Design review of an antibody Fv against the HTH merR-type domain of a Chloroflexota protein

The target is an HTH merR-type domain-containing protein from Chloroflexota, and the binder is an antibody Fv. Domains of this family are best known as DNA-binding parts of transcription regulators. The site posed a mixed chemical problem. Acidic residues (Glu32, Glu37, Glu53, Glu57, Glu61) sat close to basic ones (Lys33, Arg41, Arg60), while Gly34, Ile35, Ile36 and Pro40 offered small or greasy surface between them. A binder had to answer the charges without wasting the nonpolar patches.

Structures and effects alike are computed, not measured: they are likely, but remain untested. Residues are numbered sequentially along each chain.

Target sequence: MPIRINGSIYYRTAEAARIAGVSRSTLLRWVEKGIIEDTPRRDRRGWRLFTEEAVKEIKREASTVEESEQCGRVSGRQ

Starting antibody, heavy and light chains: VH: QVQLVQSGAEVKKPGSSVKVSCKASGGSFNDYSIIWVRQAPGQGLEWMGRIVLISGNANYAQKFQGRVTITADKSTTTAYMELSSLRSEDTAVYYCARSLSREFYYGYFDWGQGTLVTVSS VL: DIQMTQSPSTLSASVGDRVTITCRASQSIDEYVAWYQQKPGKAPKLLIYKASNLQSGVPSRFSGSGSGTEFTLTISSLQPDDFATYYCQQALLSPKTFGQGTKLEIK

Backbone model:
């Protein structure tokens, strides 16, 4: 469920991952490795709040990884 | 030790394009995000866009969407900013700067020396 | 986009003065503001990040405070090297906009 702060929409890690089609652990690993920039905003418990722009970036990265896997499988048939 | 070194000044005609380079020396290139910022003569700083170096993902300020392209070449540790359809109001010093992408946002602590792009008839 | 408004636009002061520059955000950005110093012909230099954290190598006479929508940069005792233009930047949402700048001039 998205969270609205000052008119901007945010997603917690699990929701951001679900929307982007990746596991929560995959998203957190991407943040740890710098593949996805760490979000500056945290909730009161210190958990990450991802912006709509961040979720779009996560989706883009997920699609890029999927495309590489499909290309690799096709090449591997040879 | 890490430095950002930019390409030299350029004089361009309206309607043309410019591509400014930003070479990072030393360190782990993929640990960073690079922004591009410009400054027209006598004016303030304007954020143009940013690239996450490990992934190649870029985003842009809406004002520049469609005219700016930010890329990176990991093999030469160089980021690029290309601005198309140049107009006289694009005359500015263009800076690259970087911060860490994988941890908390800590501001842009390294800056290139700037590249003057002059657009004139 | 988040607008960052600095005041004053120009500040005249003398060596030894305590000066304060204010930055207002058009919406809450929590503590995610950075401050930069820029001298003519030079790239900006990071002074403060996350509202109050002093960047390595920056003199302790510089300090920052604030949260939400209002932020301040303070120089406790102005030195000759401090005459420059100062910018705040919000670091929460892309585009990571800058304030219009505050020029600090010798009185």
């Amino acid at each position: 469920m998205p969270i609205r702060i000052n008119g901007s929409i945010y997603y917690r890690t699990a929701e951001a991952a679900r929307i982007a089609g990746v596991s929560r652990s995959t998203l957190l690993r991407w943040v740890e490795k710098g593949i996805i920039e760490d979000t500056p905003r945290r909730d009161r418990r210190g958990w990450r709040l991802f912006t709509e722009e961040a979720v779009k970036e996560i989706k883009r990265e997920a699609s890029t990884v999927e495309e590489s896997e499909q290309c690799g499988r096709v090449s591997g048939r040879q | 030790q890490v430095q950002l070194v930019q390409s030299g000044a350029e004089v361009k005609k309206p309607g043309s394009s410019v591509k400014v380079s930003c070479k990072a020396s030393g360190g782990s290139f993929n640990d960073y995000s690079i922004i591009w910022v410009r400054q027209a003569p006598g004016q303030g700083l304007e954020w143009m866009g940013r690239i996450v170096l490990i992934s190649g993902n870029a985003n842009y300020a809406q004002k520049f969407q469609g005219r700016v392209t930010i890329t990176a070449d990991k093999s030469t540790t160089t980021a690029y900013m290309e601005l198309s359809s140049l107009r006289s109001e694009d005359t500015a010093v263009y800076y690259c700067a970087r911060s860490l992408s994988r941890e908390f946002y800590y501001g842009y602590f390294d800056w290139g020396q700037g590249t003057l792009v002059t657009v004139s008839s | 986009d988040i607008q960052m408004t600095q005041s004053p636009s120009t500040l005249s002061a003398s060596v030894g003065d305590r000066v304060t520059i204010t930055c207002r955000a058009s919406q809450s950005i929590d503590e995610y503001v950075a401050w930069y110093q820029q001298k003519p012909g030079k790239a900006p230099k990071l002074l403060i990040y996350k509202a109050s954290n002093l960047q390595s190598g920056v003199p302790s006479r510089f300090s920052g405070s604030g949260s939400g929508t209002e932020f301040t940069l303070t120089i406790s005792s102005l030195q000759p090297d401090d005459f420059a233009t100062y910018y705040c930047q919000q670091a929460l949402l892309s585009p990571k906009t800058f304030g219009q700048g505050t020029k600090l001039e010798i009185k």

In the starting model, heavy Arg50 formed salt bridges with target Glu37 and Glu57, heavy Ile54 lay against Ile35, and light Tyr32 covered Pro40. This was the first baseline.

The first mutant carried light A91L and light L92Y, both in CDR-L3. Its predicted affinity for the target rose plainly relative to the baseline. Light Leu92 had rested on target Pro40 and Arg41; Tyr92 kept both contacts and added a hydrogen bond to Arg41. Leu91 made no steady contact. Several CDR-L1 contacts disappeared, including light Asp30's salt bridge with Arg41, so the larger aromatic side chain at 92 may have compensated, though the pair was not separated. Both mutations entered the baseline.

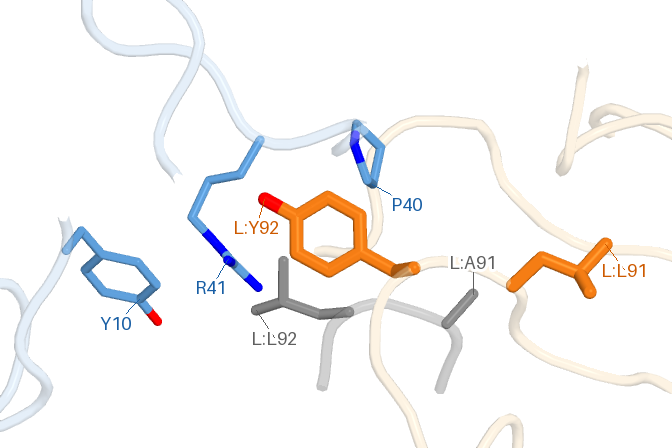
Light A91L and L92Y near target Tyr10, Pro40 and Arg41, with the old side chains in gray, the new ones in orange and the target's residues in blue. Only one of the repeated predictions is pictured each time, with dashes for its possible hydrogen bonds; the description keeps to bonds found in a majority of the models.

The next mutant carried heavy S55N, in CDR-H2. For this binder, association with the target was predicted to be disfavored relative to the baseline. Ser55 had made only slight contact with target Ile35 and Glu61, whereas Asn55 was modelled with hydrogen bonds to the backbone of Ile35 and to Glu61. The added contacts do not explain the loss. Ser55 stayed.

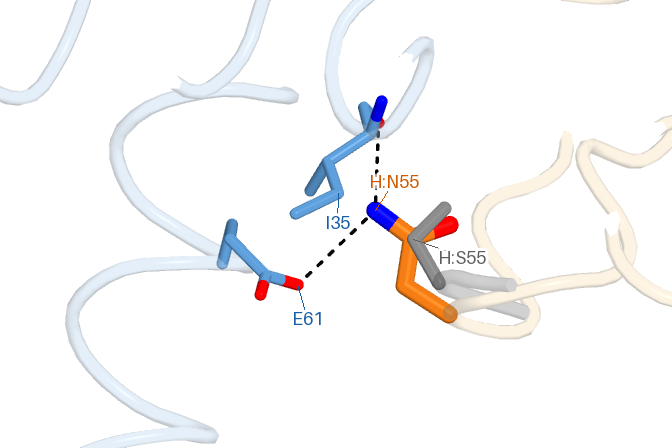
Heavy S55N beside target Ile35 and Glu61.

Heavy R50F was then paired with light Y32L. The double mutant was thought to be far less able to bind the target than the baseline. Arg50 had bridged target Glu37 and Glu57, and Tyr32 had covered Pro40; the model settled on no reliable placement for either replacement. Phenylalanine cannot answer two acids with a positive charge, a likely part of the problem, but the pair left the blame unassigned. The baseline was unchanged.

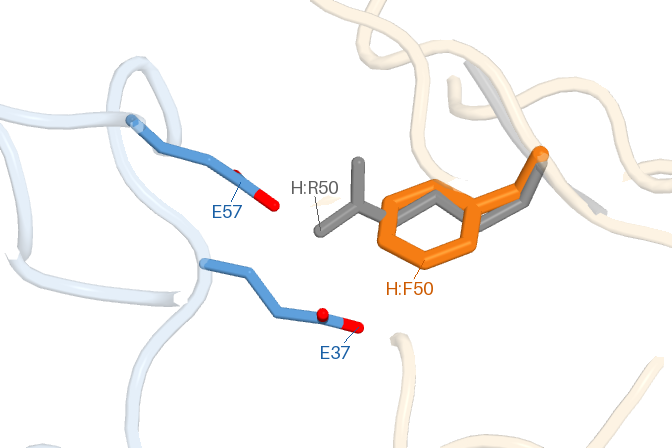
Heavy R50F laid onto the earlier design's pose, near target Glu37 and Glu57.

Another double mutant combined heavy N57S with light Y32W. The predicted effect on binding, judged against the baseline, was neutral. Heavy Asn57 had hydrogen-bonded to target Arg60; Ser57 did so to target Glu57 instead. Light Trp32 still covered Pro40 and gained a hydrogen bond to its backbone. Both replacements kept the general character of the originals, polar at 57 and aromatic at 32, which may be why little changed. Neither was carried forward.

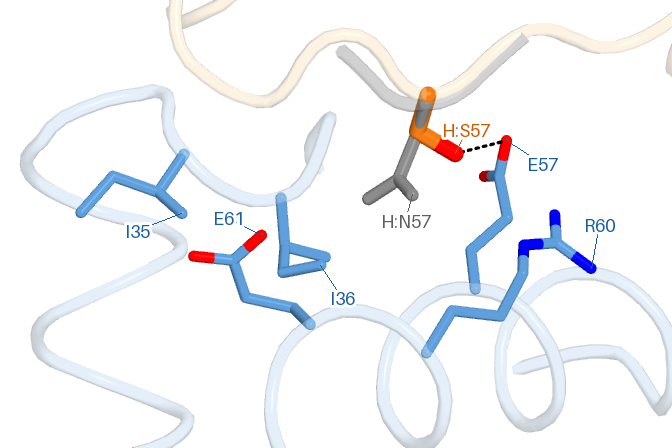
Heavy N57S near target Ile35, Ile36, Glu57, Arg60 and Glu61.

Light Y32E was tested alone. Binding-wise, this mutant was predicted to be severely impaired. Tyr32 had lain against target Pro40, and the model gave no dependable position for Glu32. A charged, nonaromatic side chain is probably a poor substitute for a ring beside proline. Tyr32 was retained.

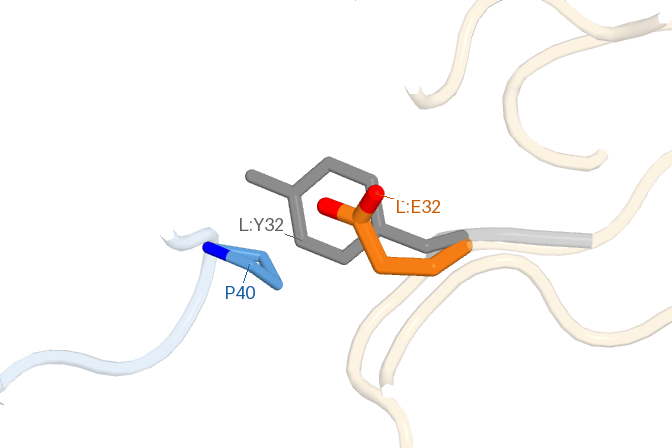
Light Y32E laid onto the earlier design's pose, beside target Pro40.

Four mutations came together next: heavy V52I and S101P, with light Y32F and K96Y. For this mutant, predicted affinity rose plainly above the baseline. Ile52 rested on target Glu37, where Val52 had only grazed Gly34 and Ile35. Pro101 kept its contact with Gly34 and shared a backbone-to-backbone hydrogen bond with Asp38, while Ser101's hydrogen bond to the backbone of Gly34 was lost. Light Phe32 still covered Pro40, and Tyr96 replaced Lys96's salt bridge to Glu37 with a hydrogen bond. Slightly more nonpolar surface at heavy 52 may have helped, but no single change can claim the gain. All four joined the baseline.

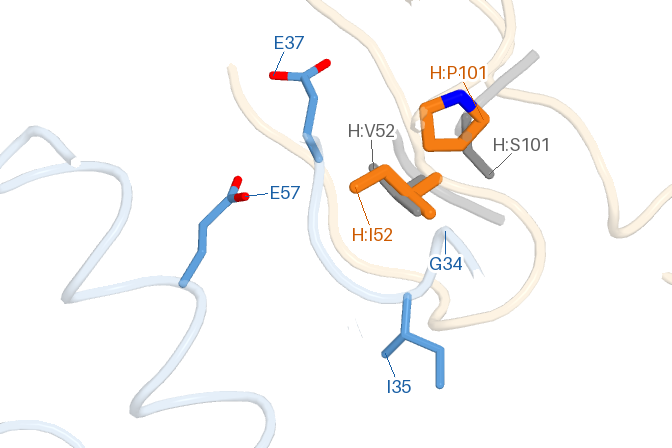
Heavy V52I and S101P near target Gly34, Ile35, Glu37 and Glu57.

Heavy R102K, in CDR-H3, followed. The association of this mutant with the target was predicted to be on par with the baseline. Arg102 had both rested on target Glu32 and hydrogen-bonded to its backbone; Lys102 kept the hydrogen bond but not the packing. Heavy Asn57 also lost its hydrogen bond to Glu61. Retaining a long, positively charged side chain near Glu32 probably limited the cost. The baseline kept Arg102.

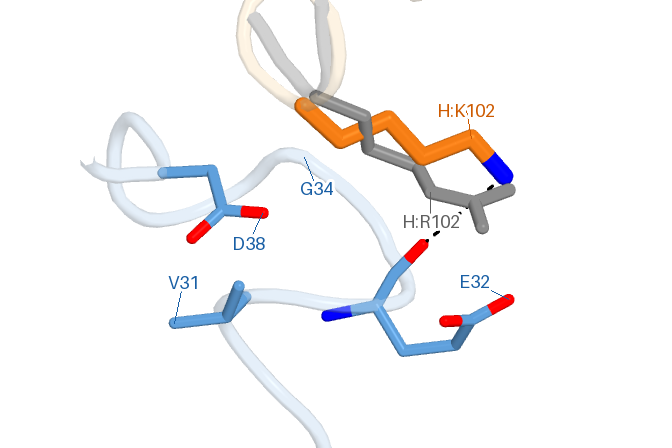
Heavy R102K near target Val31, Glu32, Gly34 and Asp38.

Heavy I52W was tested on its own. The mutation was thought to leave the binder far less able to bind the target. Ile52 had rested on target Glu37, but Trp52 had no placement the model could support. The likely difficulty is bulk: tryptophan is much larger than isoleucine. Ile52 remained in the baseline.

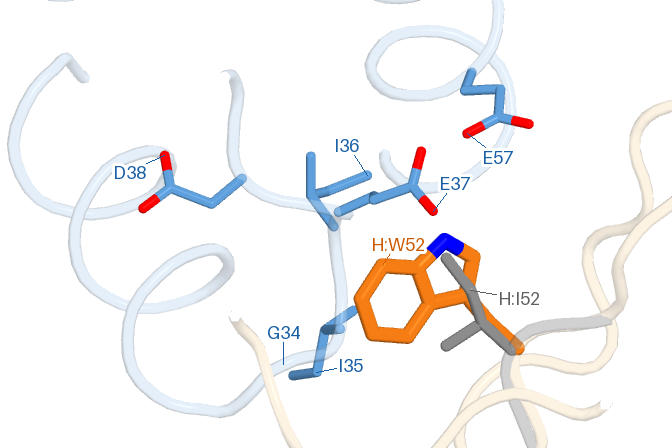
Heavy I52W laid onto the earlier design's pose, near target Gly34, Ile35, Ile36, Glu37, Asp38 and Glu57.

A four-part mutant joined heavy R50H, I54V, F104K and Y105K. Its predicted effect on binding, compared with the baseline, was a large reduction. The originals had supplied salt bridges to target Glu37 and Glu57 (Arg50), cover for Ile35 (Ile54), and aromatic contact with Pro40 (Phe104 and Tyr105). None of the replacements was placed reliably. Exchanging two aromatic side chains for charged lysines probably suited Pro40 poorly, but the four effects cannot be separated. The baseline stood.

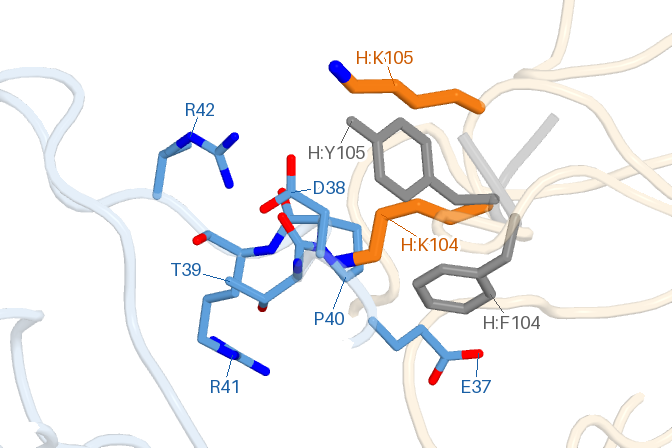
Heavy F104K and Y105K laid onto the earlier design's pose, near target Glu37, Asp38, Thr39, Pro40, Arg41 and Arg42.

Heavy P101R and F104I were tried together. Binding-wise, the mutant was predicted to be severely impaired. Pro101 had rested on target Gly34 and made the backbone link to Asp38, while Phe104 had covered Glu37 and Pro40; neither new side chain had a trustworthy position. Arginine is far bulkier than proline and isoleucine lacks a ring, so either change could have contributed. Neither was kept.

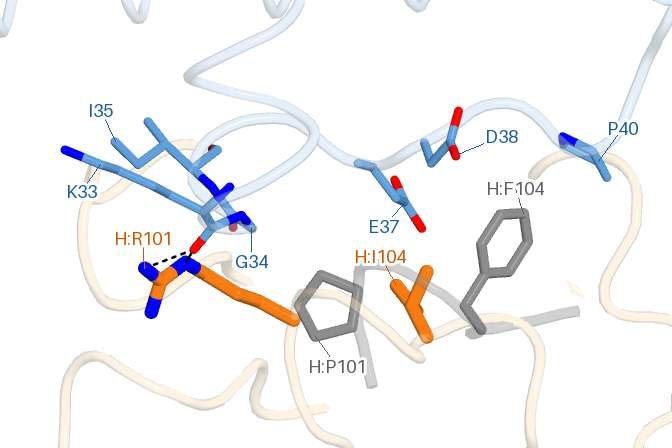
Heavy P101R and F104I near target Lys33, Gly34, Ile35, Glu37, Asp38 and Pro40.

Light Y92W was a single mutation at the position altered in the first mutant. Predicted affinity for the target rose plainly relative to the baseline. Tyr92 had rested on Arg41 and hydrogen-bonded to it; Trp92 covered both Pro40 and Arg41, with its own backbone hydrogen-bonding to Arg41. The larger aromatic surface is a plausible reason. Trp92 entered the baseline.

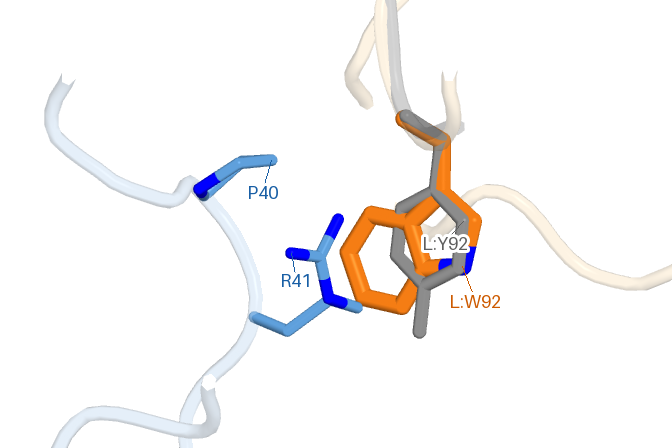
Light Y92W beside target Pro40 and Arg41.

Heavy R50N isolated the arginine position. The association of this mutant with the target was predicted to be strongly disfavored relative to the baseline. Asn50 kept a hydrogen bond to target Glu37, but the salt bridges to Glu37 and Glu57 were gone. A neutral side chain probably cannot replace positive charge between two acids. Arg50 stayed.

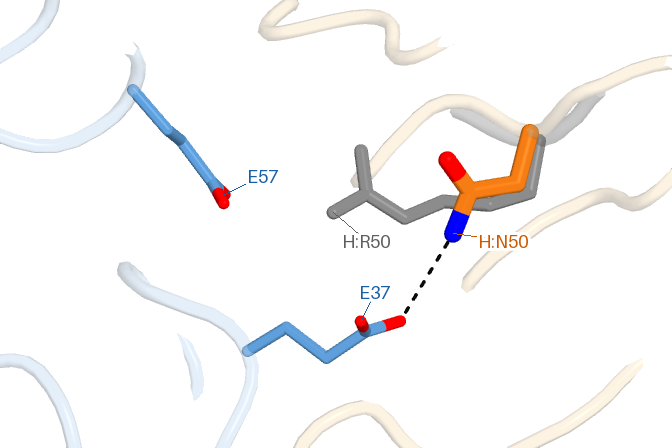
Heavy R50N between target Glu37 and Glu57.

Light F32Q came next. The mutant was thought to be less able to bind the target than the baseline, a plain loss rather than a drastic one. Both Phe32 and Gln32 were modelled against target Pro40, so the listed contact alone does not account for the drop. Losing the nonpolar ring is the likeliest reason. Phe32 was retained.

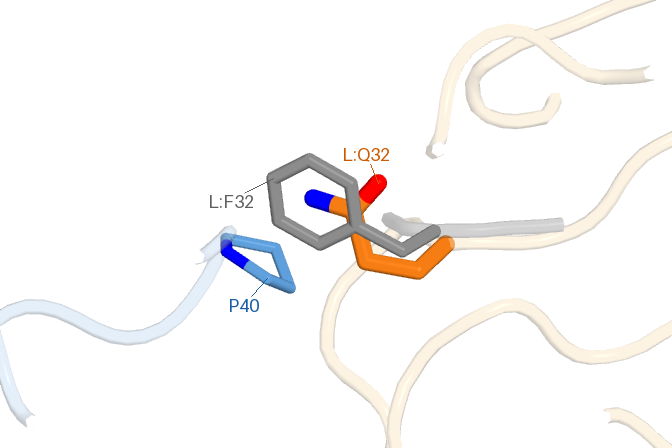
Light F32Q beside target Pro40.

Heavy S55N returned, now paired with light W92Y. The predicted effect on binding, judged against the baseline, was a large reduction. Trp92 had covered target Pro40 and Arg41, Ser55 had touched Ile35 and Glu61 only lightly, and neither replacement was placed reliably. The smaller ring at 92 may have given up useful surface, but the pair does not show how the loss was divided. Both original residues stayed.

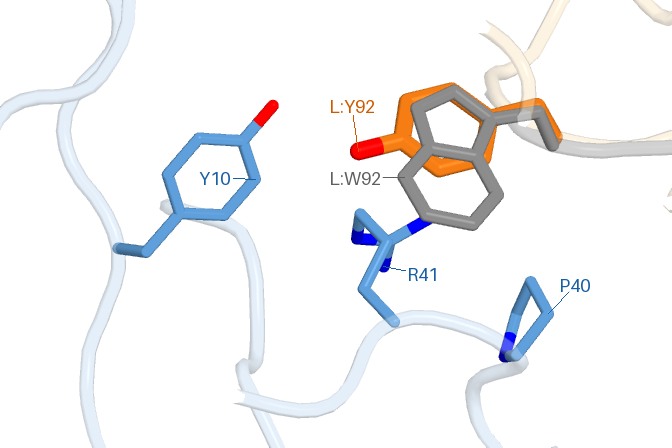
Light W92Y laid onto the earlier design's pose, near target Tyr10, Pro40 and Arg41.

Light L91I was tested alone. Binding-wise, the mutant was predicted to be essentially unchanged. Leu91 and Ile91 each made only marginal contact with target Pro40. The two side chains match in size and nonpolar character, which probably explains the tie. Leu91 was kept.

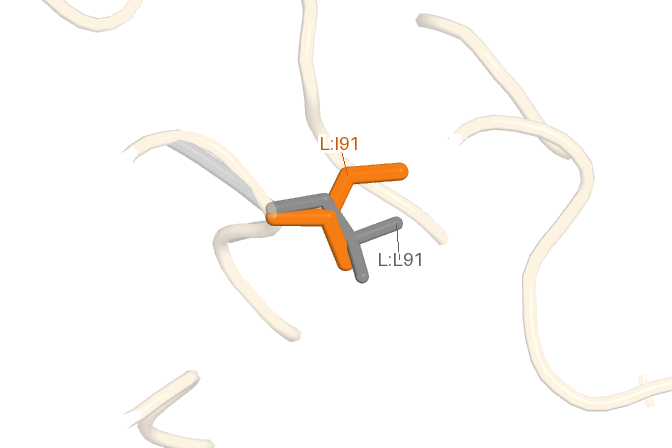
Light L91I, with no target residue close enough to be drawn.

The best design overall was therefore the baseline set by light Y92W. Relative to the starting antibody it carried heavy V52I and S101P, and light Y32F, A91L, L92W and K96Y. Its predicted binding was far better than the start's, and its modelled interface was moderately confident.

Best design, heavy and light chains: VH: QVQLVQSGAEVKKPGSSVKVSCKASGGSFNDYSIIWVRQAPGQGLEWMGRIILISGNANYAQKFQGRVTITADKSTTTAYMELSSLRSEDTAVYYCARSLPREFYYGYFDWGQGTLVTVSS VL: DIQMTQSPSTLSASVGDRVTITCRASQSIDEFVAWYQQKPGKAPKLLIYKASNLQSGVPSRFSGSGSGTEFTLTISSLQPDDFATYYCQQLWLSPYTFGQGTKLEIK

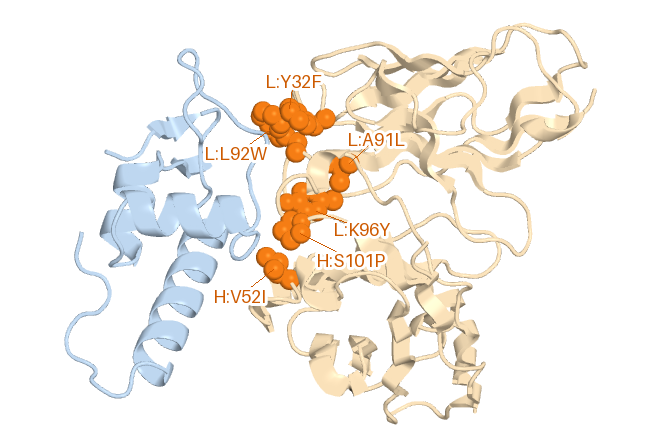
The whole complex, with the target in pale blue, the binder in pale orange and the side chains that differ from the start shown as orange spheres.

For this target, the predictions favor a binder that keeps heavy Arg50 for Glu37 and Glu57: asparagine alone was costly there, and phenylalanine and histidine failed in combinations. Heavy 52 favors a medium-sized nonpolar side chain; isoleucine arrived within a successful group, while tryptophan alone was strongly disfavored. Heavy 102 accepts arginine or lysine near Glu32. Heavy Ser55 is better left alone, even though asparagine offered more hydrogen bonds.

Around Pro40 and Arg41, aromatic side chains are favored. Light 32 accommodated tyrosine, tryptophan or phenylalanine, though the last two were tested only in combinations, and glutamate and glutamine each weakened predicted binding. Light 92 favors tryptophan over tyrosine. Light 91 tolerates leucine or isoleucine, with little direct contact.

Other lessons are less certain. Heavy Pro101 and light Tyr96 came in with a favorable group, so their separate worth is unknown. Heavy Phe104 and Tyr105 are sensible to keep against Pro40, but their replacements failed only alongside other mutations. The main things to avoid are removing the positive charge at heavy 50, forcing excess bulk into heavy 52, and putting charge in place of the ring at light 32.